# Redesigning a nanobody against lysozyme

The target is lysozyme from Enterobacteriaceae.

Target sequence: MLNVERRLAACAPVEMPPRVYDALVSFTFNVGAGAACRSTLVSFIKRKQWPQACGQLTRWVYVNGVKNAGLENRRVREKAWCMKGLP

Starting nanobody, numbered sequentially along the chain: QVQLQESGGGTVQPGGSLKLSCSAAPEISDSLRSVGWFRQAPGQEREFVAGIYRFPGITYYADSVKGRFTISRDNAMNAVYLQMNSVKAEDTAVYYCAAARRYGNLRREEDYDYWGQGTQVTVSS

Here is the predicted structure of the unmutated complex.
């Protein structure tokens, strides 16, 4: 079990669609469990509001206040995967 | 009832290249989170070669193949590939694909739920 999964189990102890979980794990690995657990994204996860949670991913595209193309591309892929898993 | 199937094995000259493929049955394809390649040479224990997590898409390699082999996957995780470049005689082995439904330790055989039957790679001049 990845360390980020242990951290997520503590701060977001809910069952979620498998692809939403995959996107969350990828996001958390990139931004860190602290930032992820404090995020609006995870607040939506805890309320099981999957479309809203998936939508939050594309807000996380900045490095030191500057939009980063690499992060933007990663978030688009994560959001697409997340949305494909919705009922 | 084949769950994973390897293909692409064969004979290749030292320094050459070969691409292996691993296909998952549609029934399990969407559930897979980890895929690994292992190999077994005659008289040796099976050893880890390379592995990949579905997300975040991180890859891992055995030291003996770093820089020469590349593991990759398609978007749906329906197929996983092992690109073998700059092959050496010591790469001769049966190559096995393995897959798991969880994010386990990619290097541990015990963490995989499904195994292919293997494909022979022979490096010879």
């Amino acid at each position: 079990m990845l360390n980020v999964e242990r951290r997520l189990a503590a701060c977001a102890p809910v069952e979620m669609p498998p692809r939403v979980y995959d996107a969350l794990v990828s996001f958390t690995f990139n931004v860190g469990a602290g930032a992820a657990c404090r995020s609006t994204l995870v607040s939506f996860i805890k309320r099981k509001q999957w479309p809203q949670a998936c939508g939050q991913l594309t807000r996380w595209v900045y490095v030191n206040g500057v939009k980063n193309a690499g992060l933007e591309n990663r978030r688009v892929r994560e959001k697409a995967w997340c949305m494909k898993g919705l009922p | 009832q084949v769950q994973l199937q390897e293909s692409g094995g064969g004979t290749v000259q030292p320094g050459g290249s070969l691409k292996l493929s691993c296909s998952a049955a549609p029934e399990i394809s969407d559930s897979l989170r980890s895929v690994g390649w292992f190999r077994q040479a005659p008289g040796q224990e099976r050893e880890f070669v390379a592995g990949i997590y579905r997300f975040p898409g991180i890859t891992y390699y055995a030291d003996s193949v770093k820089g020469r082999f590349t593991i990759s996957r398609d978007n749906a995780m329906n197929a996983v590939y092992l690109q073998m470049n700059s092959v050496k005689a010591e790469d001769t082995a049966v190559y096995y694909c393995a897959a798991a439904r969880r994010y386990g330790n990619l290097r541990r055989e015990e963490d995989y739920d499904y195994w292919g039957q293997g494909t022979q790679v022979t490096v010879s001049s």

Nothing here is measured in an assay: all structures and effects on binding are a model's predictions.

## D30Q+F55Y+Y103D

Problem: The binder's Asp30 forms a salt bridge with target Arg19, and its Phe55 rests against target Ser26 and Trp81. Its Tyr103 touches target Leu2, Glu5, Tyr21 and Asp22, hydrogen bonding to the last. What does D30Q+F55Y+Y103D do?

Solution: The combination is expected to reduce affinity and is dropped. The model cannot place this candidate reliably, and no single replacement can be blamed.

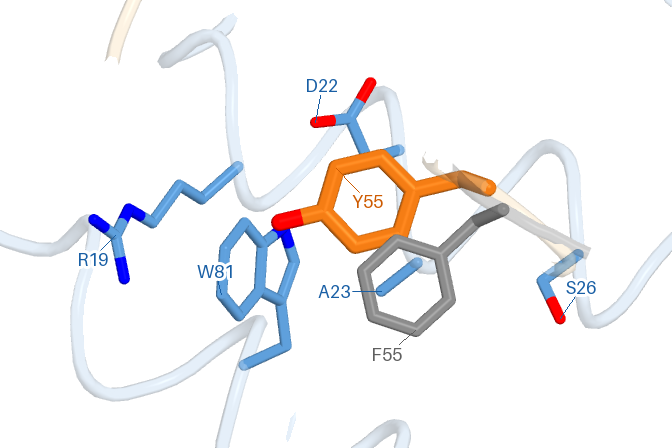
F55Y laid onto the parent's pose, with the old side chain gray, the new one orange, and target residues including Ser26 and Trp81 blue. In every panel, a dashed line is a polar contact in that particular model; only those that persist from model to model count as bonds in the text.

## P56Y

Problem: Binder Pro56, in CDR2, lies against target Ser26. How does a large aromatic residue fare here, with P56Y?

Solution: It is predicted to be deleterious. No dependable pose emerges, but tyrosine may be too bulky for the space proline occupies.

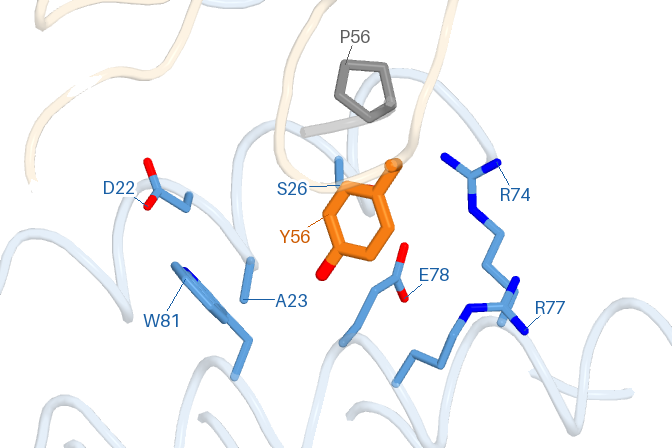
P56Y near target Ser26, Arg74 and Glu78.

## Y103N

Problem: In CDR3, binder Tyr103 combines ring packing with a hydrogen bond to target Asp22. What happens when Y103N substitutes a small amide?

Solution: Affinity is expected to fall, and the binding geometry becomes uncertain. Asparagine can form hydrogen bonds, but probably lacks the ring's reach and packing surface.

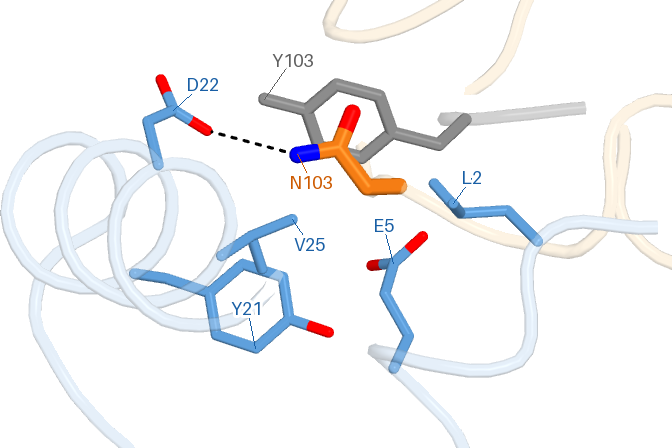
Y103N among target Leu2, Glu5, Tyr21 and Asp22.

## F55L

Problem: Binder Phe55 meets Ser26 and Trp81, both on target helices. What comes of F55L, which trades the ring for a branched hydrophobic chain?

Solution: F55L is predicted to be beneficial and enters the parent sequence, the best design so far. Leu55 keeps both contacts and adds target Asp22, suggesting that the smaller side chain fits more easily against these helices.

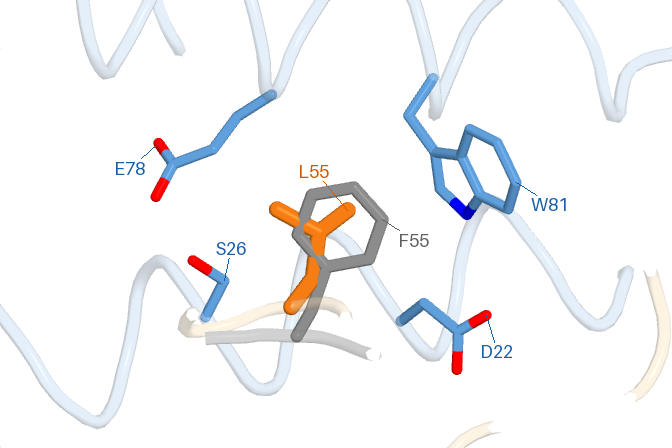
F55L beside target Asp22, Ser26 and Trp81.

## L55W

Problem: Binder Leu55 now touches target Asp22, Ser26 and Trp81. How does this patch respond to the broad indole of L55W?

Solution: The replacement is expected to reduce affinity, so leucine stays. Trp55 adds target Ala23 and Glu78, and the CDR3 backbone gains hydrogen bonds to target Glu5. However, the pose shifts, separating binder Asp30, Tyr53 and Arg54 from target Arg19, Leu2 and Trp81, respectively. Making room for the indole seems to cost more than its contacts repay.

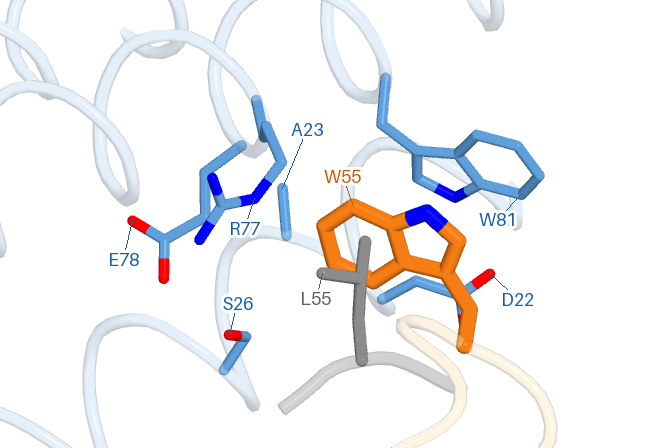
L55W with target Asp22, Ala23, Ser26, Glu78 and Trp81.

## R33F+R54I+I58Y

Problem: Binder Arg33 makes a salt bridge with target Asp22, while binder Arg54 and Ile58 lean on target Trp81 and Phe29, respectively. What follows from R33F+R54I+I58Y?

Solution: This candidate is predicted to be strongly deleterious and has no trustworthy pose. Removing positive charge near target Asp22 is a plausible cause, though the replacements are not separated here.

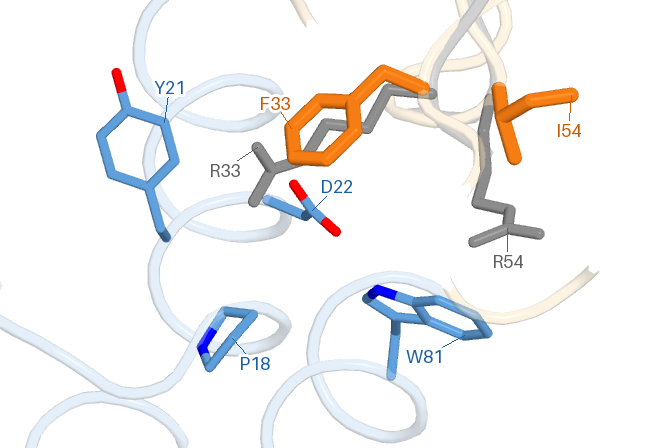
R33F and R54I laid onto the parent's pose, near target Asp22 and Trp81.

## Y103F

Problem: In the parent sequence, Tyr103 sits among target Leu2, Glu5, Tyr21 and Val25 and hydrogen bonds to Asp22. What if Y103F removes only its hydroxyl?

Solution: Y103F is expected to reduce affinity. The complex is no longer modelled with confidence even though the ring remains, which suggests that the hydroxyl's hydrogen bond matters.

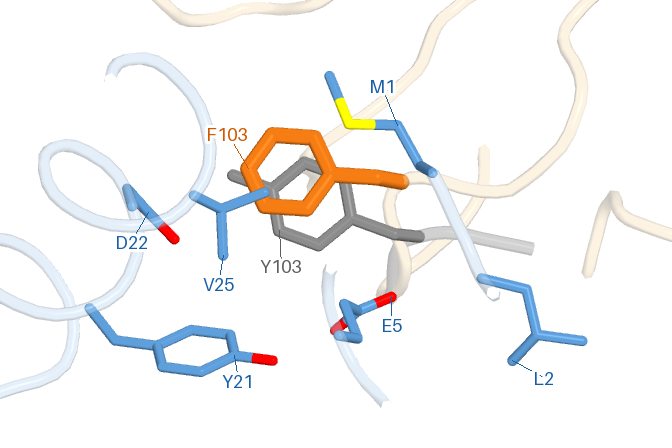
Y103F near target Tyr21, Asp22 and Val25.

## R33Y+Y53M+R54V

Problem: Binder Arg33 pairs with target Asp22, binder Tyr53 touches target Leu2, and binder Arg54 meets target Trp81. How does R33Y+Y53M+R54V fare?

Solution: A large drop in affinity is expected, and the binder's placement is unresolved. Both arginines are again removed, pointing to lost charge, although Y53M may contribute.

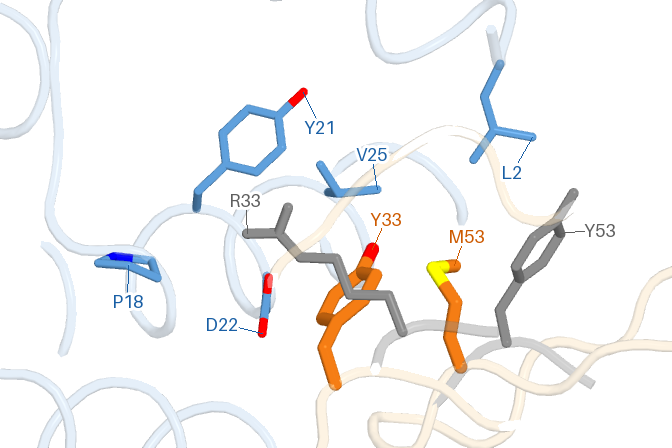
R33Y and Y53M with target Leu2, Tyr21 and Asp22.

## Y103H

Problem: Binder Tyr103 bridges target Leu2, Tyr21 and Val25 and the charged Asp22. What is the effect of Y103H, with its smaller, polar ring?

Solution: The effect is predicted to be strongly deleterious, leaving no reliable pose. Taken with asparagine and phenylalanine, histidine suggests that this site needs both tyrosine's ring and a donor at its tip.

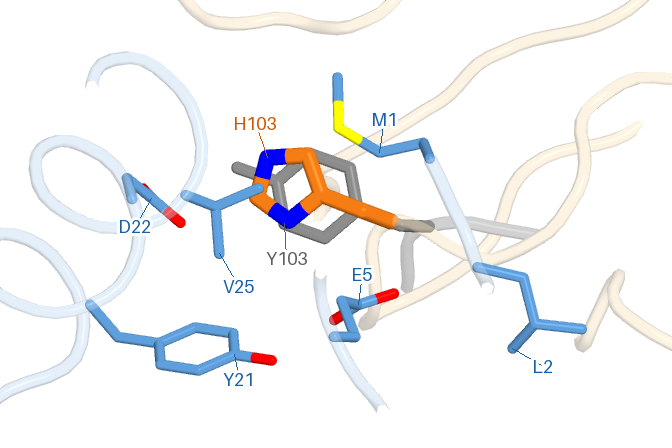
Y103H among target Leu2, Tyr21, Asp22 and Val25.

## I58F

Problem: Binder Ile58 rests on target Phe29. What happens when I58F offers that ring an aromatic partner?

Solution: I58F is expected to reduce affinity sharply. There is no credible structure to inspect, but a rigid six-membered ring may crowd this spot.

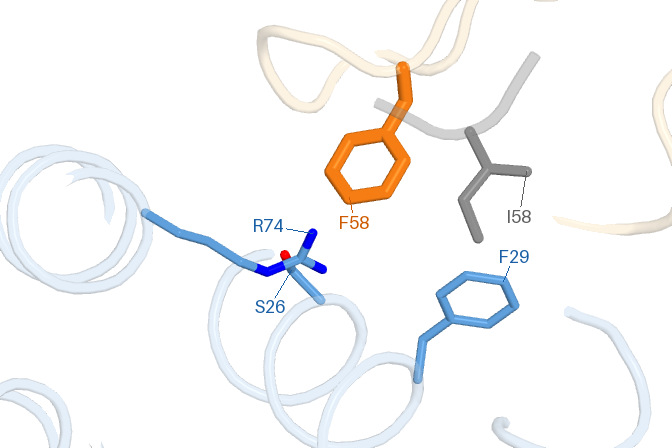
I58F beside target Ser26, Phe29 and Arg74.

## R33L

Problem: Binder Arg33, in CDR1, pairs its charge with target Asp22. What does the hydrophobic replacement R33L do alone?

Solution: It is predicted to be strongly deleterious, and the model settles on no clear pose. Leucine cannot form the salt bridge, a loss that could also explain the earlier candidates lacking Arg33.

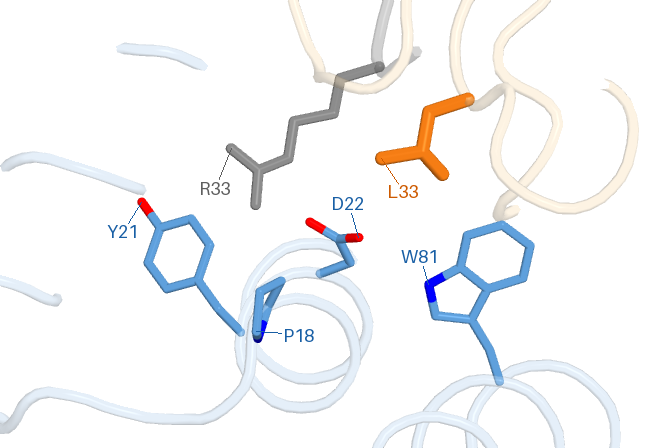
R33L near target Pro18, Tyr21 and Asp22.

## P56V

Problem: Binder Pro56 now touches target Ser26 and Phe29. How does P56V, similar in size but without the ring, compare?

Solution: P56V is expected to enhance affinity and joins the parent sequence. Val56 keeps both contacts and adds a backbone hydrogen bond to target Arg74. Nearby packing rearranges, and binder Arg73 approaches the like-charged target Arg77. Valine may free the backbone while avoiding tyrosine's bulk.

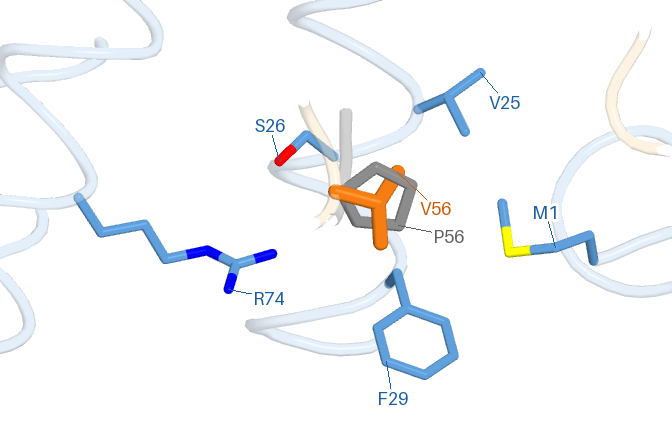
P56V with target Ser26, Phe29 and Arg74.

## G57D

Problem: Binder Gly57 has no steady contact with the target. What comes of adding a carboxylate through G57D?

Solution: The replacement is predicted to be beneficial and is carried forward. Asp57 forms salt bridges with target Arg74 and Arg77, and binder Arg73 no longer sits close to the latter. Binder Val56 loses its backbone hydrogen bond, while Leu55 gains one to target Ser26. Complementing the target's basic patch is the likely advantage.

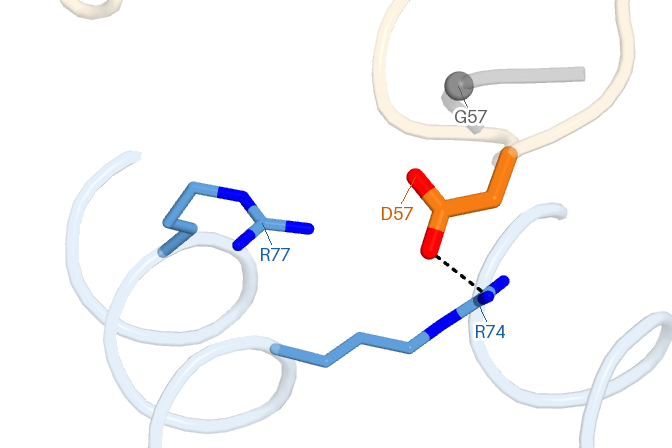
G57D beside target Arg74 and Arg77.

## S29A+I58H+A100S

Problem: Binder Ile58 touches target Phe29, whereas binder Ser29 and Ala100 make no lasting target contact. What does S29A+I58H+A100S do?

Solution: The trio is expected to enhance affinity, and all three enter the parent sequence. His58 only grazes target Phe29, Ala29 and Ser100 remain unengaged, and binder Arg33 gains packing against target Tyr21. These contacts do not clearly explain the gain, and no replacement can be credited alone.

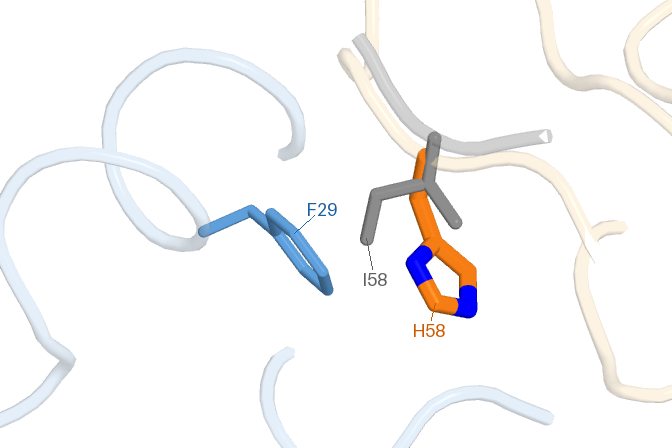
I58H next to target Phe29.

## Y60G+L106Y+D111W

Problem: Binder Tyr60, Leu106 and Asp111 all lack consistent target contacts. Does Y60G+L106Y+D111W make a difference?

Solution: This candidate is predicted to be deleterious and is set aside. The new residues do not engage the target either, so contacts offer no explanation.

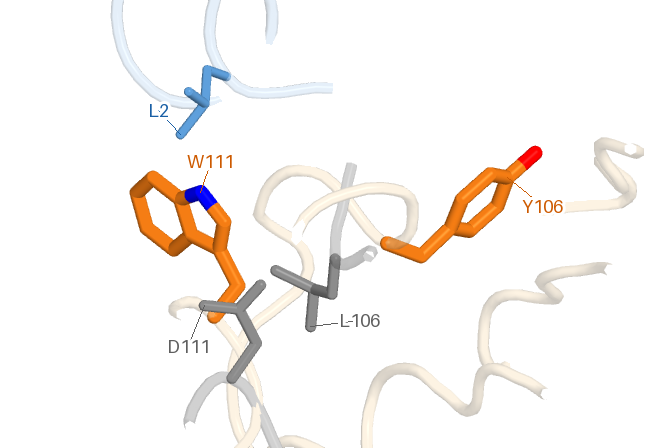
D111W and L106Y with target Leu2.

## Y60G

Problem: Binder Tyr60 has no regular partner on the target. What does Y60G do by itself?

Solution: It is predicted to be neutral, and the parent sequence keeps tyrosine. Gly60 finds no partner either, though some packing changes elsewhere. The previous loss therefore probably involves L106Y, D111W or their combination with Y60G.

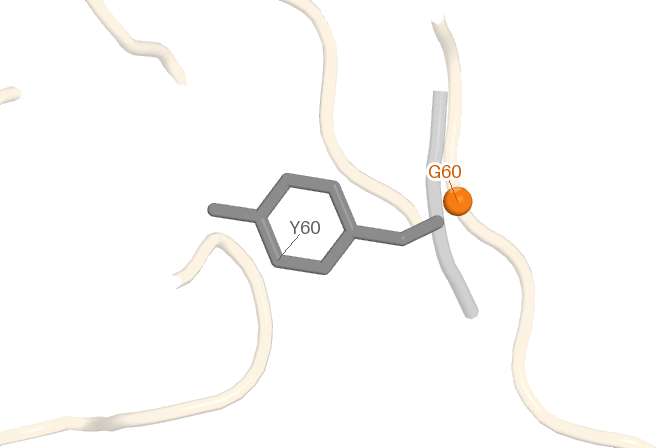
Y60G, with no target residue close enough to draw.

## R54L

Problem: Binder Arg54 lies against target Asp22 and Trp81. How does the shorter, uncharged side chain of R54L fare?

Solution: Affinity is expected to fall steeply, with no convincing pose. Arginine probably suits this mixed surface by laying a long side chain against the indole while holding positive charge near the carboxylate.

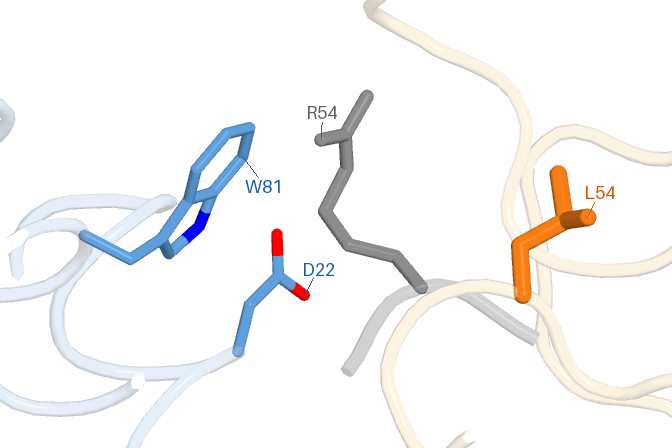
R54L beside target Asp22 and Trp81.

## D30Q

Problem: Binder Asp30 touches target Arg19 and Trp81, forming a salt bridge with the arginine. What happens with the neutral amide of D30Q?

Solution: D30Q is predicted to be strongly deleterious, and the binding mode becomes uncertain. Glutamine is still polar, so the missing charge is the likely cause, perhaps along with its extra length.

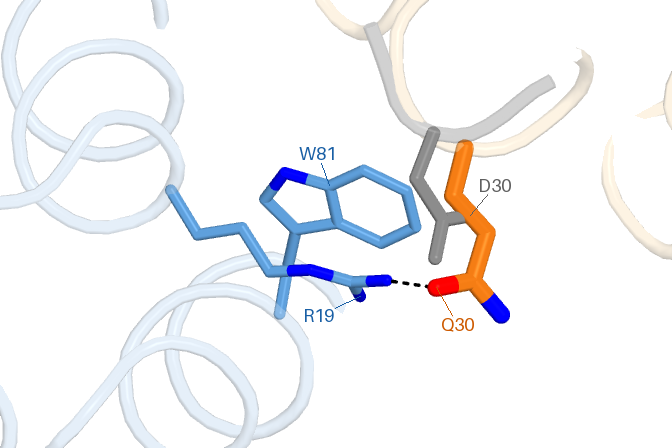
D30Q near target Arg19 and Trp81.

## D30S+L55F+V56L

Problem: Binder Asp30 pairs with target Arg19. Binder Leu55 touches target Asp22, Ser26, Glu78 and Trp81, and binder Val56 meets target Ser26 and Phe29. What results from D30S+L55F+V56L?

Solution: The combination is expected to reduce affinity greatly. Ser30 loses hold of the target, Leu56 leaves target Phe29, and binder Asp57 loses its salt bridge with target Arg74. New backbone hydrogen bonds, from Phe55 to target Arg77 and from CDR3 to target Glu5, apparently cannot compensate. Each replacement's share is unknown.

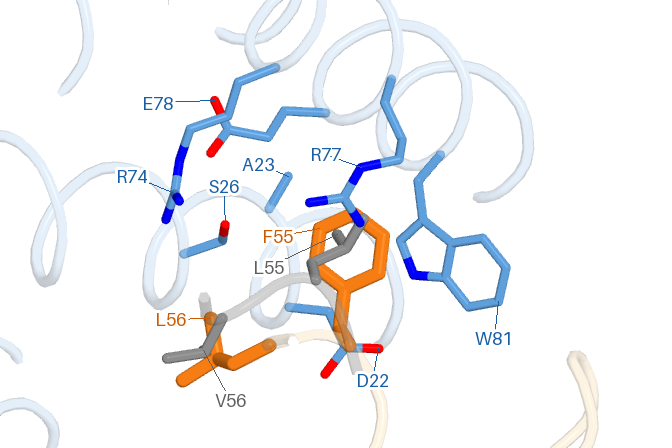
L55F and V56L among target Ser26, Arg74, Arg77 and Trp81.

## S29A+F55L+P56V+G57D+I58H+A100S

The best design overall carries these six replacements and is predicted to bind far better than the starting nanobody, with a confidently modelled interface.

Final sequence: QVQLQESGGGTVQPGGSLKLSCSAAPEIADSLRSVGWFRQAPGQEREFVAGIYRLVDHTYYADSVKGRFTISRDNAMNAVYLQMNSVKAEDTAVYYCAASRRYGNLRREEDYDYWGQGTQVTVSS

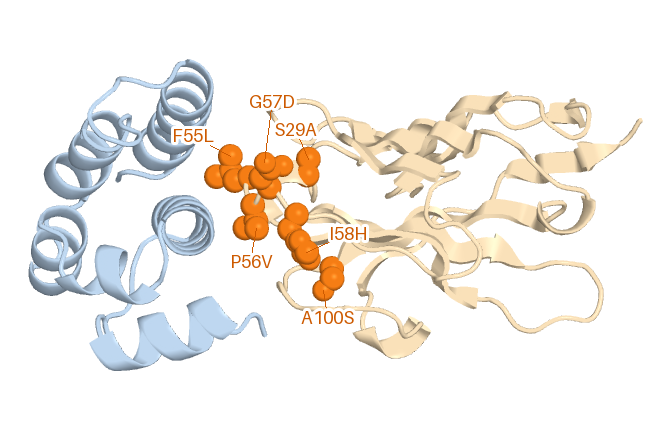
The whole final complex, with the target pale blue, the binder pale orange, and side chains that differ from the start as orange spheres.

## What this lysozyme wants from a binder

The predictions favor matched charges: binder Asp30 against target Arg19, binder Arg33 against target Asp22, and binder Asp57 against target Arg74. Target Asp22 appears to be the hub, since it also meets the binder's Arg54 and hydrogen bonds to its Tyr103. Arginine is preferred over leucine at 54, and tyrosine over every alternative tried at 103.

For packing, the predictions favor modest aliphatic residues in CDR2, with Leu55 against target Ser26 and Trp81 and Val56 against target Ser26 and Phe29. Binder Tyr53 and framework Asn75 complete the interface at target Leu2 and Arg77, respectively.

They argue against neutralizing binder Asp30, Arg33 or Arg54, and against large aromatic residues at 55 or 56. At 58, phenylalanine is strongly disfavored, while the smaller histidine is accepted, at least alongside S29A and A100S.